Q: The target is the type VII toxin-antitoxin system MntA family adenylyltransferase antitoxin from Lysinibacillus, and the binder is a 92-residue minibinder.

Target sequence: MQRNWQKVVVEKLATAVKPAFVIVFGYYARGSAREDSDLDIAYFADKPLSSYERFLLAGEIAQACNVDIDLVDMKTVDTVFAAQIFSSGMVIDR

Starting binder sequence: MSKKKKEIEKKLKKIDKRIEKLKEKLKDEDISEEEKAEIIREMIDLLETFIILIAELIEDADNSEELAELALAVFKYQGRKVLKKIIKKKKQ

The predicted pose of the binder on its target:
Amino acid sequence: MQRNWQKVVVEKLATAVKPAFVIVFGYYARGSAREDSDLDIAYFADKPLSSYERFLLAGEIAQACNVDIDLVDMKTVDTVFAAQIFSSGMVIDR
Amino acid sequence: MSKKKKEIEKKLKKIDKRIEKLKEKLKDEDISEEEKAEIIREMIDLLETFIILIAELIEDADNSEELAELALAVFKYQGRKVLKKIIKKKKQ
């Protein structure tokens, strides 16, 4: 579950959107995730995805990782959310 | 949450509310060139303030320089998006 999900997330996002970076945030980034915790993933990419496309991609990753995924497009966040992601997140792909 | 972090988040909420108001003004098809210039100036000021606030939040992080570069990339995208919208309306 732990290290395997990083490889899956990076591979799936690279195929779908070729992101400039991927950040894990929330409980997984702090090392306090529990079995029922969502895996919070933020990405920044030029390729646009609709909300529906992002929802489907999150489902594909969740199924592959066997963990619920919250997938965030950095192009859509407000400044408060961006600050939270940058201040508490861990960069897993650059 | 530390007192410093709470104060920074309050300032960020004010920035987000102001950005929302600026976006509403840009939806007006008839805004003057002087109003566009004022919006651009205020947007630049808001971006500068946000960069300073981010720097304060991440100053203790091991990878603070990398995080700052990524934050700047996101804000450059947002700034270009606003500028392109204004330039596009002018050419019409």

A: All structures and outcomes discussed here are computed predictions; none has been measured in an experiment.

Q: I'm planning to introduce E9L and L57F together. E9, on the binder's helix 1, only grazes the target's V80 and Q84. L57, on helix 2, lies against the target's A83 and S87. What happens to binding?

A: Binding is predicted to increase, and this candidate becomes the baseline. F57 keeps L57's two neighbours, while L9 stays loosely placed near V80 and Q84 and now comes near A83. Elsewhere, the binder's L12 gains contact with T79 and L67 with F86, though K13 loses V80. A likely reason is that both mutations put more nonpolar surface beside a largely nonpolar stretch of target helix. The pair was modelled together, so neither can claim the gain.

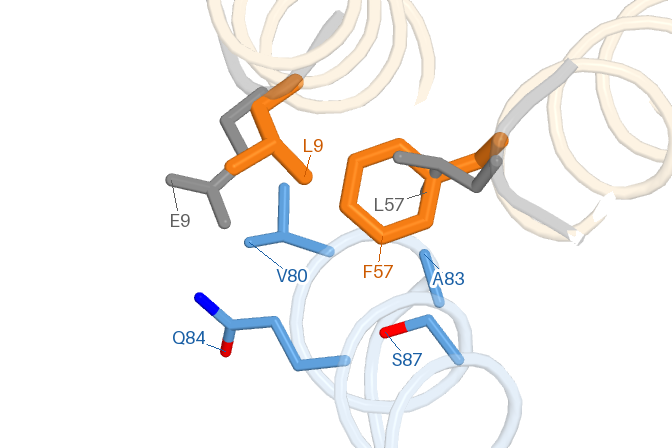
E9L and L57F near the target's V80, A83, Q84 and S87, with the old side chains in gray, the new ones in orange and the target's residues in blue. The close-ups each come from a single predicted structure, whose polar contacts are dashed; the discussion ignores those that don't recur across predictions.

Q: Can D16Y with A73E be regarded as beneficial for engagement of the target? D16, on helix 1, hydrogen-bonds to T79's side chain and to the backbone of T79 and V80, although it also sits near the like-charged D78 of the target. A73, on helix 3, touches the target's F44.

A: No, the pair is predicted to be strongly detrimental, and the baseline stays as it was. The model gives no trustworthy placement for this candidate, so there are no new contacts to interpret. Tyrosine has no carboxylate with which to replace D16's hydrogen bonds, which may explain much of the loss, but A73E came along and its share is unknown.

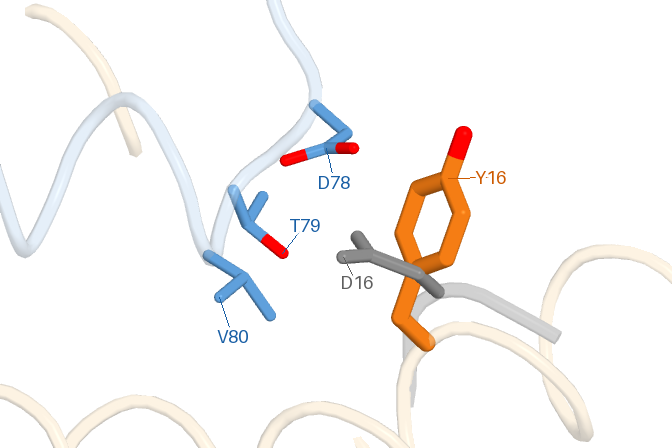
D16Y beside the target's D78, T79 and V80.

Q: Does the set E48P, L67K and A73E undermine what the baseline already does well against the target? E48, on helix 2, has no steady target contact. L67 and A73, both on helix 3, touch the target's F86 and F44 respectively.

A: No, it is predicted to build on it, and this candidate is the new baseline. K67 still lies against F86 and adds hydrogen bonds to the backbone of F86, S87 and G89. E73 sits loosely near A20, F21 and F44, and P48 touches nothing. The binder's K13, A61 and Q78 also pick up contacts with V80, S87 and the backbone of K75. Lysine plausibly suits position 67 because its long chain can cover F86 while its charged end meets polar backbone. A73E, present in the failed D16Y candidate, is evidently tolerable in this company, but the three effects can't be separated.

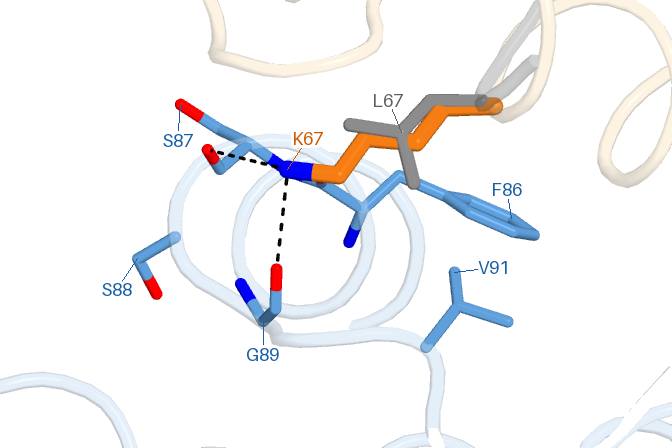
L67K near the target's F86, S87, S88, G89 and V91.

Q: Summarise the binding consequence of the variant carrying L12F, D16A and E69R. On helix 1, L12 makes a backbone hydrogen bond to T79 and rests its side chain on V80, while D16 holds the hydrogen bonds already described. E69, on helix 3, forms a salt bridge with the target's R94.

A: Greatly reduced binding is predicted, and the baseline is kept. Again the model can't place the candidate with confidence, so the fate of each contact is unknown. Two of the mutations have an obvious chemical cost: alanine can't make D16's side-chain hydrogen bonds, and E69R sets a positive charge where one partner was already positive. How much each of the three contributes is open.

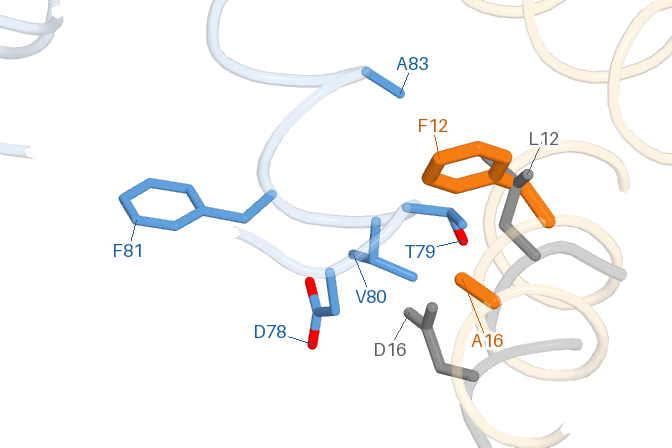
L12F and D16A, laid onto the earlier design's pose, near the target's D78, T79, V80, F81 and A83.

Q: What is the expected affinity change for the L12M and K13G variant? L12 still has its backbone hydrogen bond to T79 and its contact with V80, and its helix 1 neighbour K13 also lies against V80.

A: A decrease is expected, so the baseline doesn't move. M12 touches T79 and A83, but the backbone hydrogen bond and the V80 contact are gone. G13 is left only grazing V80, and I54 on helix 2 loses A83. Glycine has no side chain to cover V80, which probably contributes, although the mutation at position 12 may matter as much.

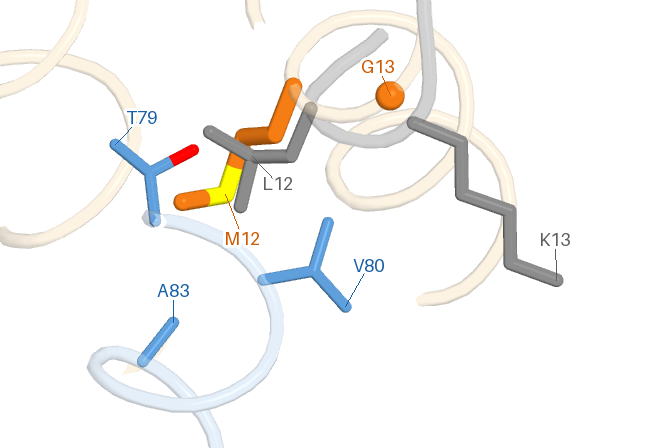
L12M and K13G near the target's T79, V80 and A83.

Q: I'm planning to introduce I58E, A61V and A71R. I58, on helix 2, packs against the target's F86 and S87. A61, in the loop before helix 3, touches S87, and A71, on helix 3, touches F86. What happens to binding?

A: Binding is predicted to fall sharply, and the baseline stands. No reliable pose emerges, so the new side chains can't be assigned contacts. The likely trouble is that two of the three mutations bring charge to positions that had been covering the aromatic, nonpolar F86. The candidate doesn't show whether A61V helps or hurts.

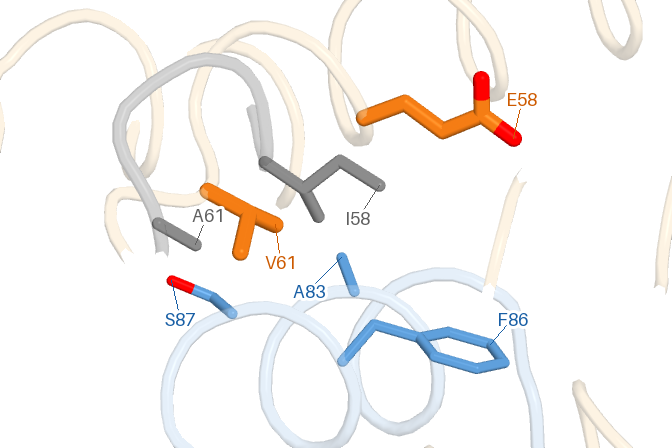
I58E and A61V, laid onto the earlier design's pose, near the target's A83, F86 and S87.

Q: Can E66K with Y77R be regarded as beneficial? Both sit on helix 3. E66 packs against the target's R94 and forms a salt bridge with it, while Y77 lies against F44 and K75.

A: No, the pair is predicted to be heavily detrimental, and the baseline is unchanged. K66 is left with only a loose approach to V91. R77 keeps F44 and gains a salt bridge with the target's D46, but gives up K75. The binder's E69 also loses its salt bridge with R94, and L70 its contact there. Like charges at K66 and R94 would explain why that corner comes apart, and the new D46 pairing evidently doesn't make up for it.

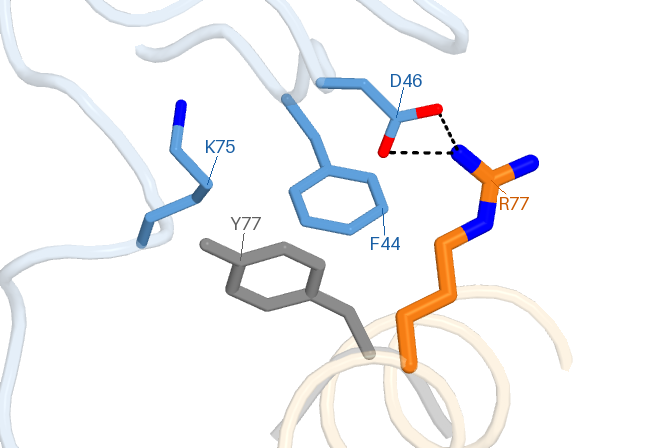
Y77R near the target's F44, D46 and K75.

Q: Does the set D16E, K67R and L70N undermine what the baseline does well? D16 and K67 hold the hydrogen bonds described earlier, and K67 also covers F86. L70, on helix 3, reaches F21, F86, V91 and R94 of the target.

A: Yes, it is predicted to undermine it badly, and the baseline remains. The model finds no pose it can support. Polar N70 is a poor match for the nonpolar F21, F86 and V91, which is one plausible cause. D16E and K67R keep their charges but change size and shape, and their part in the loss can't be told apart from L70N's.

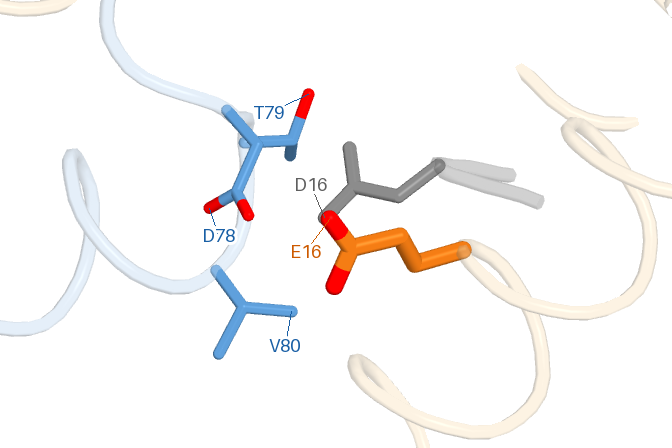
D16E beside the target's D78, T79 and V80.

Q: Summarise the binding consequence of the V82L and I86V variant. Both residues are towards the far end of helix 3, and neither has a steady contact with the target.

A: Enhanced binding is predicted, and this candidate becomes the baseline. L82 and V86 still don't touch the target, and the one listed change at the interface is a loss, L12's contact with V80. The contacts therefore don't explain the gain. Both mutations exchange one nonpolar residue for another, so any benefit would have to be indirect.

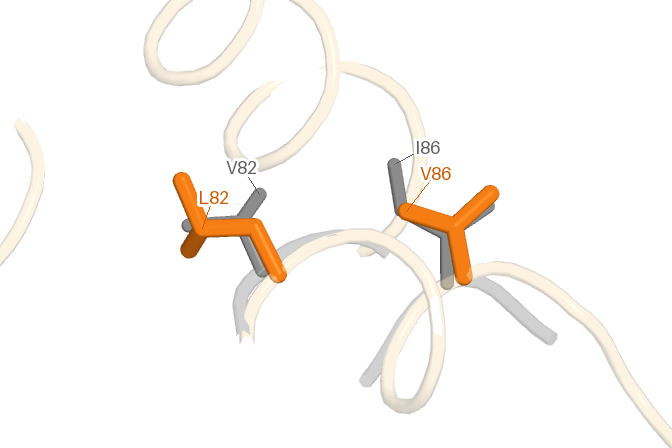
V82L and I86V on the binder's helix 3, with no target residue close enough to be drawn.

Q: What is the expected affinity change for the A61Q and E73Y variant? A61 touches the target's S87, and E73 on helix 3 now forms a salt bridge with R94.

A: A large decrease is expected, and the baseline holds. Q61 stays against S87. Y73 lies on A20 and F44, but the salt bridge with R94 is lost, and E66 gains only some packing against that arginine. Uncharged tyrosine can't replace the charge pairing, a reasonable suspect for the loss, though A61Q hasn't been cleared.

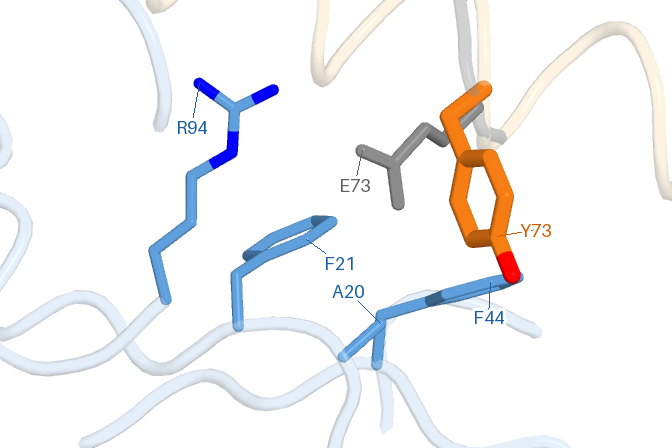
E73Y near the target's A20, F21, F44 and R94.

Q: I'm planning to introduce K13W, A71I and Y77R. K13 lies on V80, A71 on F86, and Y77 on F44 and K75. What happens to binding?

A: Binding is predicted to decrease, and the baseline stays in place. W13 merely grazes V80, and I71 keeps F86. R77 again holds F44 and pairs with D46 while losing K75. Q78 gains packing on F44 and K75, but L70 loses F86. The bulkier residues at 13 and 71 may disturb the fit without adding useful contact, but the three mutations can't be ranked.

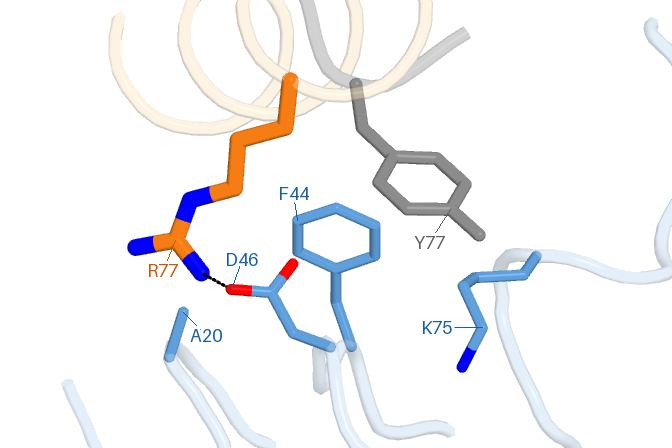
Y77R near the target's A20, F44, D46 and K75.

Q: Can R41E, L70M and K91N together be regarded as beneficial? R41, on helix 2, and K91, in the binder's tail, have no steady target contact. L70 still touches F21, F86, V91 and R94.

A: No, the set is predicted to be inconsequential, so the baseline isn't replaced. M70 gains the target's I23 and keeps F21, F86 and V91, but loses R94. K67 gains V91 and drops its hydrogen bond to the backbone of S87, while E69 loses its salt bridge with R94. New nonpolar contact may simply be offset by weaker polar contact. E41 and N91 remain clear of the target.

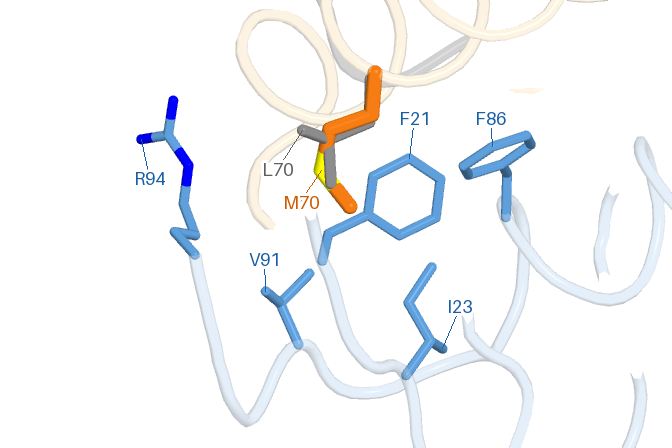
L70M near the target's F21, I23, F86, V91 and R94.

Q: Does L9E with I58E undermine what the baseline does well? L9 only grazes V80 and Q84, and I58 packs against F86 and S87.

A: Yes, it is predicted to undermine it severely, and the baseline is retained. E9 does find a hydrogen bond to Q84 and packing on V80, and K5 gains a hydrogen bond to S87. But E58 is only loosely near F86 and S87, D16 loses its hydrogen bond to V80's backbone, and both K13 and A61 lose contacts. A charged side chain suits nonpolar F86 poorly, the likeliest weakness here. I58E has now appeared in two large predicted losses, each time with company.

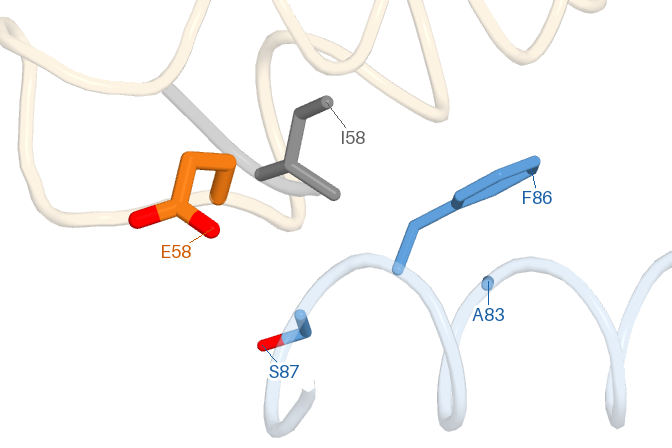
I58E near the target's A83, F86 and S87.

Q: Summarise the binding consequence of the S64P and L70M variant. S64, on helix 3, has no steady target contact, and L70 has the same four neighbours as before.

A: Enhanced binding is predicted, and this candidate is now the baseline. M70 keeps all four neighbours and adds I23. K5 gains a hydrogen bond to S87, V74 reaches M74 and F75 reaches T79, against the loss of L12's contact with T79 and K67's hydrogen bond to S87's backbone. Methionine's long, nonpolar chain plausibly suits this pocket. Still, L70M brought no gain in its earlier company, so the credit can't go to it alone, and P64 touches nothing.

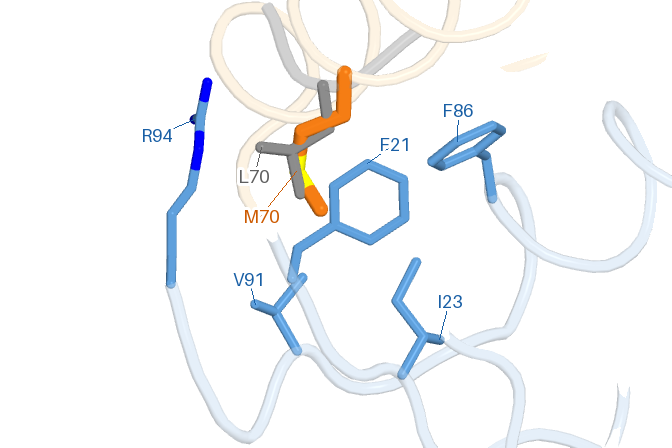
L70M, here alongside S64P, near the target's F21, I23, F86, V91 and R94.

Q: What is the expected affinity change for the I15Q and M70A variant? I15, on helix 1, only grazes T79, while M70 spans F21, I23, F86, V91 and R94.

A: A large decrease is expected, and the baseline is unaffected. A70 reaches only F21 and F86, and Q15 has no steady contact. E66 gains V91 and K67 regains S87's backbone, but V74 loses M74. Alanine is probably too short to fill the space methionine covered, though I15Q may add to the damage.

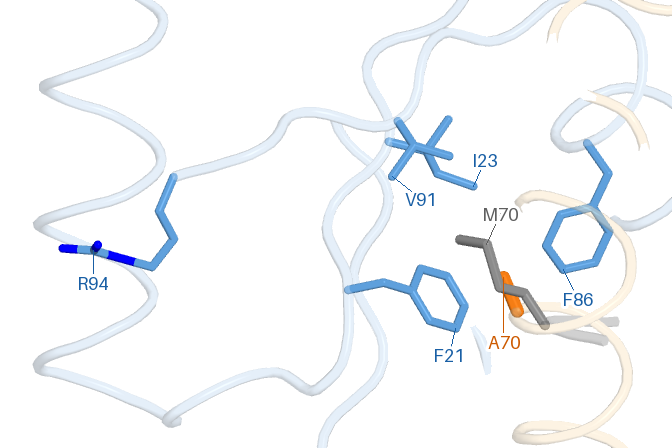
M70A near the target's F21, I23, F86, V91 and R94.

Q: I'm planning to introduce A61E and K67R. A61 touches S87. K67 covers F86 and hydrogen-bonds to the backbone of F86 and G89. What happens to binding?

A: Binding is predicted to decrease, and the baseline survives. E61 stays against S87 and adds a hydrogen bond to it. R67 keeps both backbone hydrogen bonds but no longer packs on F86, although V74 now does. The lost cover over F86 may outweigh the extra hydrogen bond, but the pair leaves the cause unsettled.

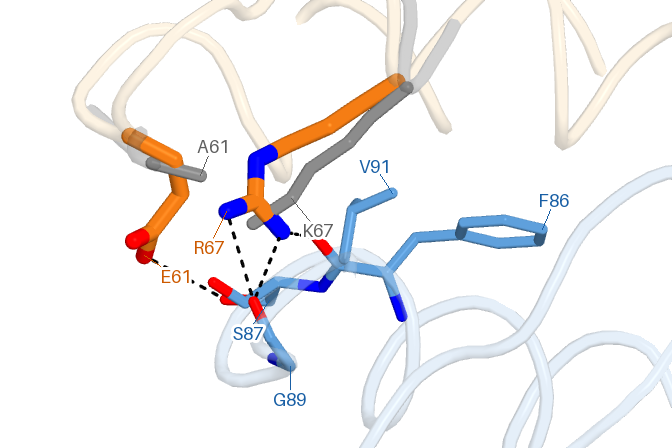
A61E and K67R near the target's F86, S87, G89 and V91.

Q: Can A71F with V74I be regarded as beneficial? Both are on helix 3, where A71 touches F86 and V74 touches F21, F44 and M74.

A: No, the pair is predicted to be strongly detrimental, and the baseline carries through. F71 spreads over T79, A82, A83 and F86, and I74 adds F86 to its old neighbours. Yet L12 loses its backbone hydrogen bond to T79, and D16 loses its hydrogen bond to T79's backbone and its packing on D78. The added bulk may be pushing helix 1 out of its best position, so more contact here doesn't mean a better design.

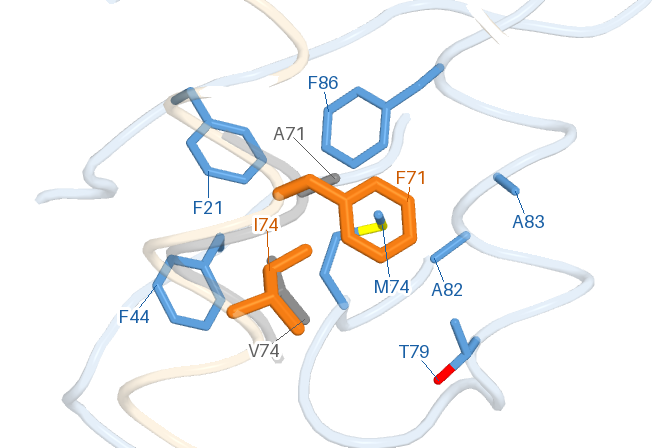
A71F and V74I near the target's F21, F44, M74, T79, A82, A83 and F86.

Q: Which design stands best overall, and what is its sequence?

A: The S64P and L70M candidate, which also carries E9L, E48P, L57F, L67K, A73E, V82L and I86V. It is predicted to be far better than the starting design, with a confidently modelled interface.

Final binder sequence: MSKKKKEILKKLKKIDKRIEKLKEKLKDEDISEEEKAEIIREMIDLLPTFIILIAEFIEDADNPEEKAEMALEVFKYQGRKLLKKVIKKKKQ

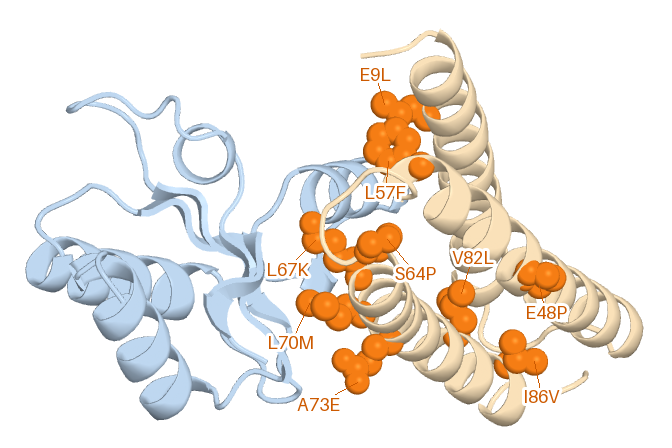
The whole final complex, with the target in pale blue, the binder in pale orange, and the side chains that differ from the start as orange spheres.

Q: So what does this target want from a binder?

A: The predictions favor a nonpolar core with polar contacts around it. Position 70 wants a long nonpolar side chain to meet F21, F86 and V91: leucine and methionine both serve, while asparagine and alanine appear only in large losses. I58 should stay nonpolar over F86, and F57 fits beside A83 and S87. A71 and V74 are best left small, since enlarging them together went badly.

On helix 1, keep D16 for its hydrogen bonds to T79 and V80. Tyrosine, alanine and even glutamate there all coincided with large losses, always alongside other mutations. L12 and K13 also look worth keeping, with less certainty.

Near R94, favor acidic residues, above all E66, and avoid adding positive charge. K67 does two jobs, covering F86 and bonding to backbone, and arginine hasn't matched it in either attempt. Keep Y77 on F44 and K75, because the D46 salt bridge offered by arginine never came with a gain. A61 is also safest unchanged. Finally, mutations away from the interface can accompany predicted gains that contacts don't explain, so those positions merit testing too.